Side-chain replacements in an antibody Fv modelled against a Rhizobiaceae Tat pathway signal sequence domain protein

A surface of strands and loops on which charged and hydrophobic side chains lie close together poses a chemical problem: a binder has to cover the nonpolar groups without stripping water from charges that it cannot pair. An antibody Fv was modelled against such a site on a Tat pathway signal sequence domain protein from Rhizobiaceae, whose sequence here may represent a single domain. All structures and binding effects were computed, not measured, and the predictions may be mistaken.

Target: MTYFSRFAFAACVALVTAGAARAQDAAAPAGLSIELNEIAPSEKGCKLTFVAGNALAHSLSKVSFEFVLFDQKGLVERMAVLDFRDLPAGKTKVRQFDLPGTKCEAVKSLLINDAPTCVGEGVDKSACMTDLKTGSKSAVELKG

Starting Fv: VH: EVQLVESGGGLVQPGGSLRLSCAASEFTISSSWMSWVRQAPGKGLEWVSVIYSGGITLYADSVKGRFTISRDSSKNTLYLQMNSLRAEDTAVYYCARDYTINVLGYWGQGTLVTVSS VL: DIQMTQPPSPLFASVGDRVTITCRASQSIGDELAWYQQKPGKAPKLLIYKISDLQSGVPSRFSGSGSETEFTLTISSLQPDDFATYYCQQQYGRHWTFGQGTKVEIK

Folding the sequences together gives this model.
């Protein structure tokens, strides 16, 4: 009976309405995603390319992140606030930044330490850091 | 207008301690990069310490291990705890705001610290 | 640490003169160079950031130029209000440093 009831209740292989609702809630930690897609030398410094996604229910009209650059000894070398501008809900944006005077090979890793600007209708100030996902497709790690 | 008001300076003996305060108005202190900069009598400017918006701190080598920068968001106030004070720490101490564009755009009027036996 | 070197003080000038103050960094600092003005008994005041960008409210007679390690603050026609000490500063490295200052005095 229990075995059949679970099987019958799970007959919607599509994760039953309650299960689907639970799975959607559990499978979608609502947050931002920031991926370091490329770090490459530029004419006067080091160019960073990010892919930014917004899985929040609300659009962001302004978001900026405080980045920490660590040198090869693991020391804080440089701090920068990078303006990711708007991130509409459910959208993915590419953002590029040039850091004049920075040599890319001197950067061991990056950290997103804070979101000094996090603005959107219905958006709590902490939303840009809460459940933030970070990643990198480069040799330089991005932590958050 | 942004205003920064330092307080807590005074006369202290070598080896002593002081805590400087900087009360901020018209902006949220934790949304900015905040610095202490000092100027010995008749001398130039020397950067002392910074606290970034996310709470990371850096110090000049001359004060590292002796000075601690901190903030209290509920009071919108920046602090500099100065321990093991030396005669060469005698200076006017300015609190300064960087609106996260890598420039000290707003300065307080300073508070004098004198370290003398 | 990145050393910032300014020419010896004082620099004597008259009202109406074109005044040029130089600043040299011990290594490349990109564009992270600012200029400050300070009068006796007062806090420093930001004039220029990112080498050449004028802070709001700063007169257009002030300009900045340079790149990499060599930077210049220029006052195109010196006014009585411009007699002060001028500091360059870098925020490129983890330790921020100022030049020793250049005092502009009446000739």
């Amino acid at each position: 009976m229990t075995y059949f009831s679970r099987f019958a209740f799970a007959a919607c292989v599509a994760l039953v309405t309650a299960g689907a609702a639970r799975a959607q809630d559990a499978a979608a930690p609502a947050g931002l995603s920031i991926e370091l897609n490329e770090i490459a030398p530029s004419e006067k410094g080091c160019k960073l390319t990010f892919v930014a996604g917004n899985a929040l229910a609300h659009s962001l009209s302004k978001v900026s992140f405080e980045f920490v650059l660590f040198d090869q000894k693991g020391l804080v070398e440089r701090m920068a606030v990078l303006d990711f501008r708007d991130l509409p809900a459910g959208k993915t944006k590419v953002r590029q930044f040039d850091l004049p005077g920075t040599k890319c090979e001197a950067v061991k890793s990056l950290l997103i330490n804070d979101a000094p600007t996090c603005v959107g209708e219905g958006v709590d100030k902490s939303a840009c850091m809460t459940d933030l996902k970070t990643g990198s497709k480069s040799a330089v790690e991005l932590k958050g | 207008e942004v205003q920064l008001v330092e307080s807590g300076g005074g006369l202290v003996q070598p080896g002593g301690s002081l805590r400087l305060s900087c009360a901020a108005s018209e902006f949220t202190i934790s949304s900015s990069w905040m610095s202490w900069v000092r100027q010995a009598p008749g001398k130039g400017l020397e950067w002392v310490s910074v606290i970034y918006s996310g709470g990371i701190t850096l110090y000049a080598d001359s004060v590292k291990g002796r000075f601690t920068i901190s903030r209290d968001s509920s009071k919108n106030t920046l602090y500099l705890q100065m321990n093991s004070l030396r005669a060469e720490d005698t200076a006017v101490y300015y609190c300064a705001r960087d609106y996260t564009i890598n420039v000290l755009g707003y300065w307080g009027q300073g508070t004098l610290v004198t370290v003398s036996s | 640490d990145i050393q910032m070197t300014q020419p010896p003080s004082p620099l004597f000038a008259s009202v109406g003169d074109r005044v040029t103050i130089t600043c040299r960094a011990s290594q490349s600092i990109g564009d992270e160079l600012a200029w400050y003005q300070q009068k006796p008994g007062k806090a420093p005041k930001l004039l220029i950031y990112k080498i050449s960008d004028l802070q709001s409210g700063v007169p257009s007679r002030f300009s900045g130029s340079g790149s990499e390690t060599e930077f210049t603050l220029t006052i195109s026609s010196l006014q009585p209000d411009d007699f002060a000490t001028y500091y360059c500063q870098q925020q490129y490295g983890r330790h921020w440093t100022f030049g020793q200052g250049t005092k502009v005095e009446i000739k």

The prefixes H: and L: mark the antibody's heavy and light chains, each numbered sequentially, and residues without a prefix belong to the target. Each mutant was built from, and compared with, the best design up to that point, called the working design. Initially this was the starting Fv, which could not be placed reliably on the target.

The first mutant, H:L58Y + L:R94G, put an aromatic ring in CDR-H2 and removed a positive side chain from CDR-L3. Neither original residue had an assignable partner. Computed binding went down. The mutant's placement was also uncertain, so no contact could account for the decline.

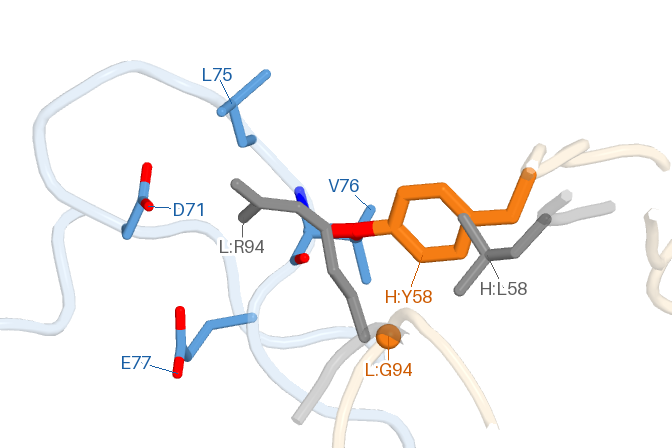
H:L58Y and L:R94G with target D71, L75, V76 and E77; in all close-ups, old side chains are gray, new ones orange and target residues blue. Throughout, dashed lines are the polar contacts of just the one model drawn; only those that persist from model to model count as bonds in the text.

H:W33H + H:I56L exchanged a CDR-H1 tryptophan for a smaller, more polar ring and moved the branch point of a CDR-H2 side chain, both at positions without known contacts. The calculation disfavored the pair. No dependable binding mode emerged to show why.

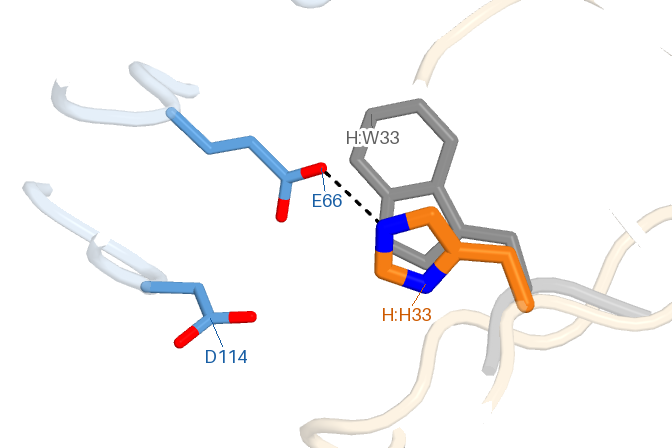
H:W33H with target E66 and D114, the old binder overlaid on the new pose.

In H:S53H + L:D31N, a CDR-H2 serine gave way to an imidazole and a CDR-L1 aspartate to its neutral amide. Their partners, if any, were unknown. Computed binding fell, and the Fv remained without a well-defined position.

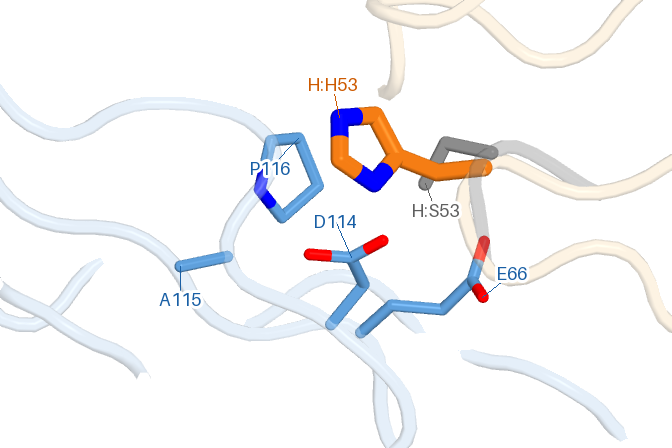
H:S53H with target E66, D114, A115 and P116.

H:N102Y + L:R94Q enlarged a polar CDR-H3 residue and neutralized the CDR-L3 arginine, again with no established contacts to go on. This mutant was disfavored by the calculation. Its geometry was too uncertain to interpret.

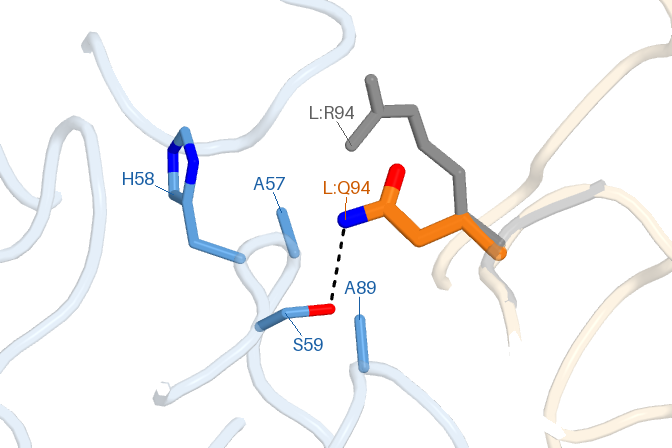
L:R94Q with target A57, H58, S59 and A89, the old binder overlaid on the new pose.

H:Y52E + L:G93K introduced an acid into CDR-H2 and a base into CDR-L3, replacing residues whose surroundings on the target were undefined. Computed binding dropped. The new charges could not be assigned partners either, and the starting Fv remained the working design.

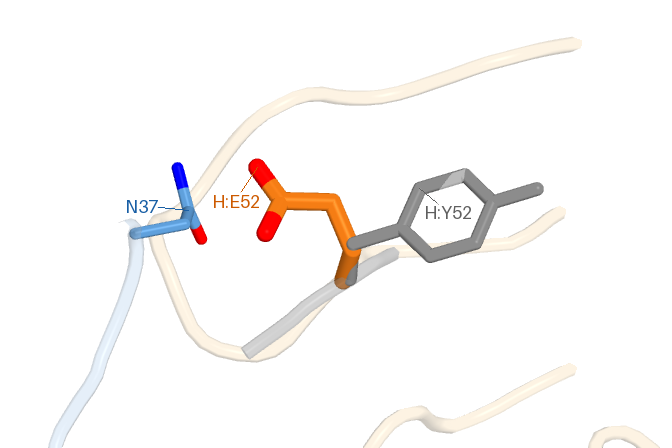
H:Y52E with target N37, the old binder overlaid on the new pose.

H:L104E + L:E32D made a CDR-H3 leucine acidic and shortened a CDR-L1 acid by one methylene. Neither old residue had a credible target contact. The modelled interface improved greatly, and both replacements entered the working design. The Fv now adopted a defined pose in which L:D32 formed a salt bridge with R78, while H:E104 made no persistent contact with the target. The shorter acid may have held its carboxylate at a better distance from the arginine, and the glutamate may have influenced the shape of CDR-H3, but their contributions could not be separated.

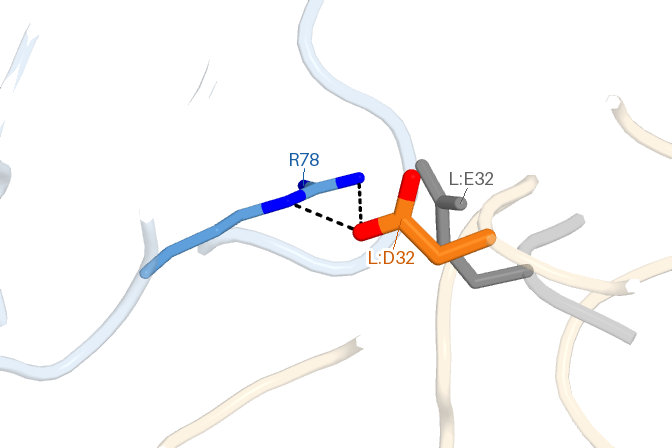
L:E32D with target R78.

H:G54A + H:I101L altered a CDR-H2 glycine whose backbone hydrogen-bonded to E66 and a CDR-H3 isoleucine that lay against V81 and D83. Computed binding went down sharply. H:L101 kept the same partners, but H:A54 only grazed N113, and the backbone bonds from positions H:53 and H:54 to E66 disappeared. Nearby contacts shifted, with H:W33 trading A80 for E66 and H:I56 trading N113 for V68. Glycine permits backbone angles that other residues resist, so even a methyl group may have disturbed this turn, although the leucine could also have contributed.

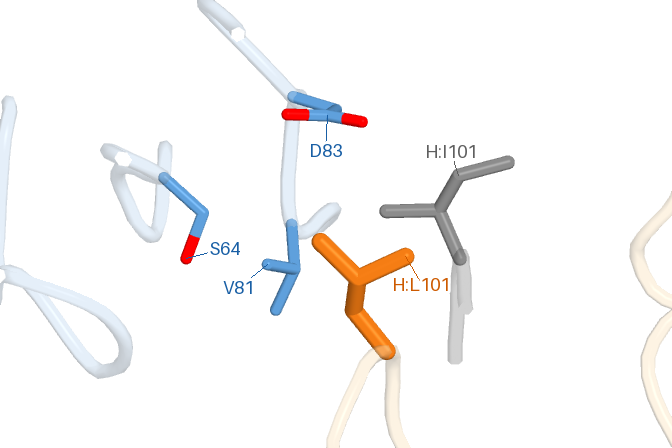
H:I101L with target S64, V81 and D83.

H:Y52R + H:G54M placed long side chains in CDR-H2, where the tyrosine had rested on M79 and the glycine backbone had bonded to E66. The calculation strongly disfavored this mutant. The defined pose was lost altogether. Substituting a charge for the ring beside a methionine, or crowding the turn, could each have been responsible.

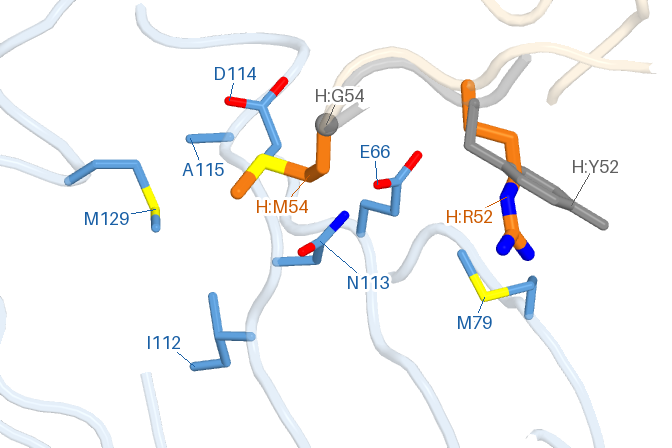
H:Y52R and H:G54M with target E66, M79, N113 and D114, the mutant overlaid on the earlier design's pose.

H:I101V + L:I29V removed a methyl group from each of two isoleucines, the CDR-H3 residue contacting V81 and D83 and a CDR-L1 residue that just reached R78. Computed binding went up, and both valines were carried forward. H:V101 retained its partners, whereas L:V29 had no lasting target contact. H:I56 gained packing against M79, and L:Y92 lost a hydrogen bond to E77. The smaller side chains, still branched at the beta carbon, perhaps let the loops settle more closely, but neither was tested alone.

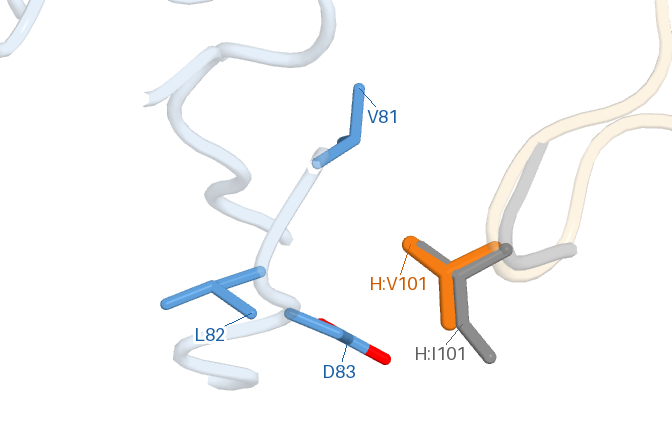
H:I101V with target V81, L82 and D83.

H:S31F + H:G54N replaced a CDR-H1 serine lying against P116 and the glycine bonded to E66. The modelled interface deteriorated severely. The Fv could no longer be positioned with confidence. A phenyl ring may have been too large for the space beside P116, and the CDR-H2 turn had again lost its glycine.

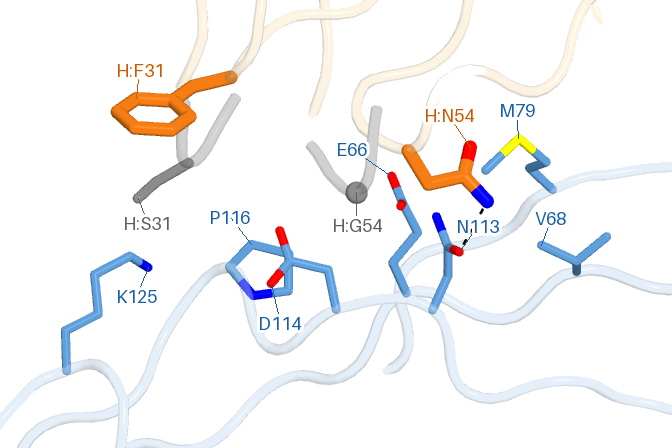
H:G54N and H:S31F with target E66, M79, N113, D114 and P116.

H:G54S + H:I56V gave the same E66-bonded glycine position a small polar side chain and shortened the isoleucine that covered M79 and N113. Computed binding declined. H:S54 hydrogen-bonded to E66 and N113 and pressed against the latter, but the backbone bond was gone, and H:V56 left M79 and only brushed N113. H:Y52 gained contact with E66, and L:Y92 recovered its bond to E77. The new polar contacts apparently did not repay the lost backbone bond and hydrophobic cover.

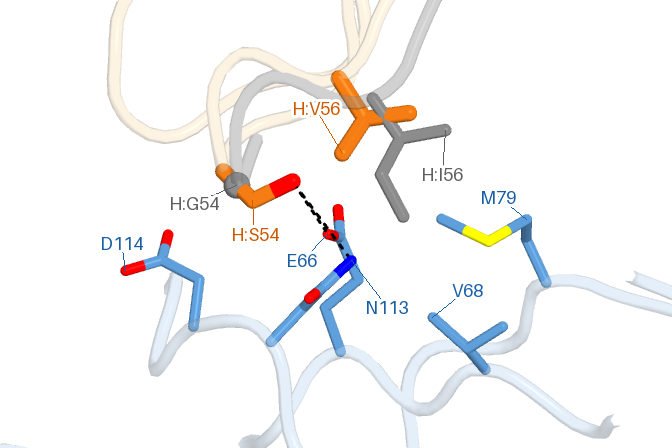
H:G54S and H:I56V with target E66, V68, M79, N113 and D114.

H:V101I + H:E104I restored isoleucine at the position touching V81 and D83 and made the noncontacting CDR-H3 glutamate hydrophobic. A large drop in computed binding followed. H:I101 touched V81 but not D83, and H:I104 still had no stable partner. H:T100 lost V81 and L:D31 lost its salt bridge to R78, while L:R94 gained packing against V76. Because an earlier working design had accommodated H:I101, the size of the drop suggested an indirect role for H:E104, though this was not isolated.

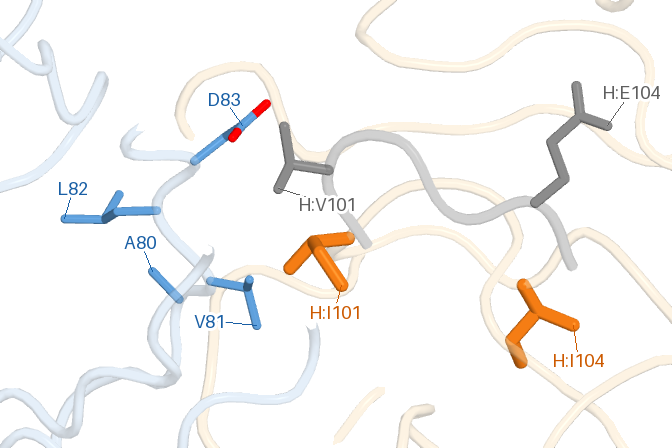
H:V101I and H:E104I with target A80, V81, L82 and D83.

H:S53L + L:G93R changed a CDR-H2 serine that hydrogen-bonded to E66 and D114 and a CDR-L3 glycine in marginal contact with E77. The pair was heavily disfavored by the calculation. H:L53 kept the backbone bond to E66 and lay against E66, D114 and P116, but had no hydroxyl to offer the acids. L:R93 formed a salt bridge with E77, and H:I56 lost both M79 and N113. Covering carboxylates with hydrocarbon probably cost more than the new ion pair returned.

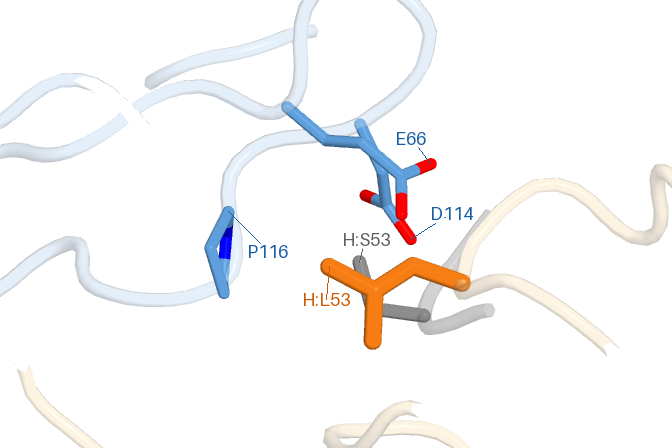
H:S53L with target E66, D114 and P116.

H:I56L + L:G30D reshaped the side chain covering M79 and N113 and added an acid at a CDR-L1 glycine that lightly touched P100 and G101. The modelled interface deteriorated markedly. H:L56 kept M79 but exchanged N113 for V76. L:D30 lay against R78 and P100, formed a salt bridge with R78 and hydrogen-bonded to T102, while L:Y92 gave up its bond to the G101 backbone and bonded to E77. These added contacts did not explain the loss; crowding a further carboxylate beside L:D31 and L:D32 was one possible cause.

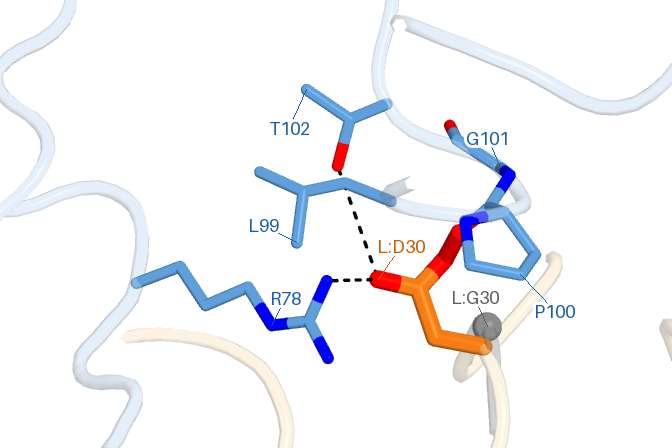
L:G30D with target R78, L99, P100, G101 and T102.

The best design overall therefore carried H:I101V + H:L104E + L:I29V + L:E32D. It had a confidently predicted interface, and its computed binding was far above that of the starting Fv.

Final Fv: VH: EVQLVESGGGLVQPGGSLRLSCAASEFTISSSWMSWVRQAPGKGLEWVSVIYSGGITLYADSVKGRFTISRDSSKNTLYLQMNSLRAEDTAVYYCARDYTVNVEGYWGQGTLVTVSS VL: DIQMTQPPSPLFASVGDRVTITCRASQSVGDDLAWYQQKPGKAPKLLIYKISDLQSGVPSRFSGSGSETEFTLTISSLQPDDFATYYCQQQYGRHWTFGQGTKVEIK

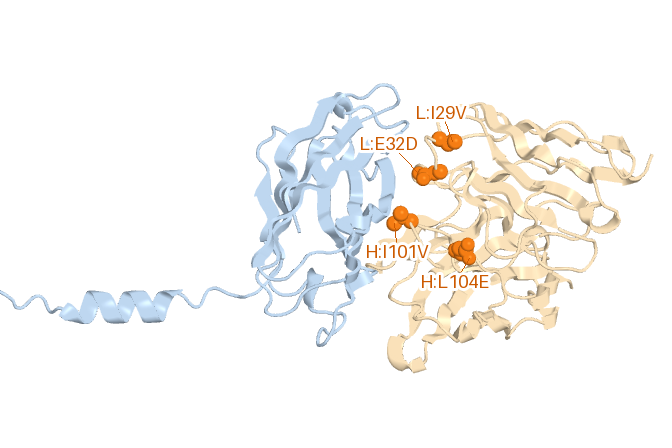
The whole final complex, with the target in pale blue, the binder in pale orange and side chains that differ from the start as orange spheres.

Taken together, the predictions favored a binder that paired the target's charges on either side of a hydrophobic patch. The acids E66 and D114 were met by the small hydroxyl side chain of H:S53, and E66 also by H:W33 and the backbone of H:S53 and H:G54. Aromatic and branched side chains at H:W33, H:Y52, H:I56, H:T100 and H:V101 covered M79, A80 and V81, with H:N102 bonding to D83 and the small H:S31 beside P116. R78 was paired with the short acids L:D31 and L:D32 and flanked by L:Y92, while L:Y92 and L:R94 bonded to the backbone of G101 and V76, respectively. H:E104 and L:V29 belonged to favored mutants despite lacking steady contacts.

With the caveat that every replacement came with a second one, the calculations argued against any of the tested side chains at H:54, bulk at H:31 or H:53, charge at H:52, leucine or valine at H:56, and a hydrophobic residue at H:104. They also disfavored mutants that gained a salt bridge while losing established packing or hydrogen bonds.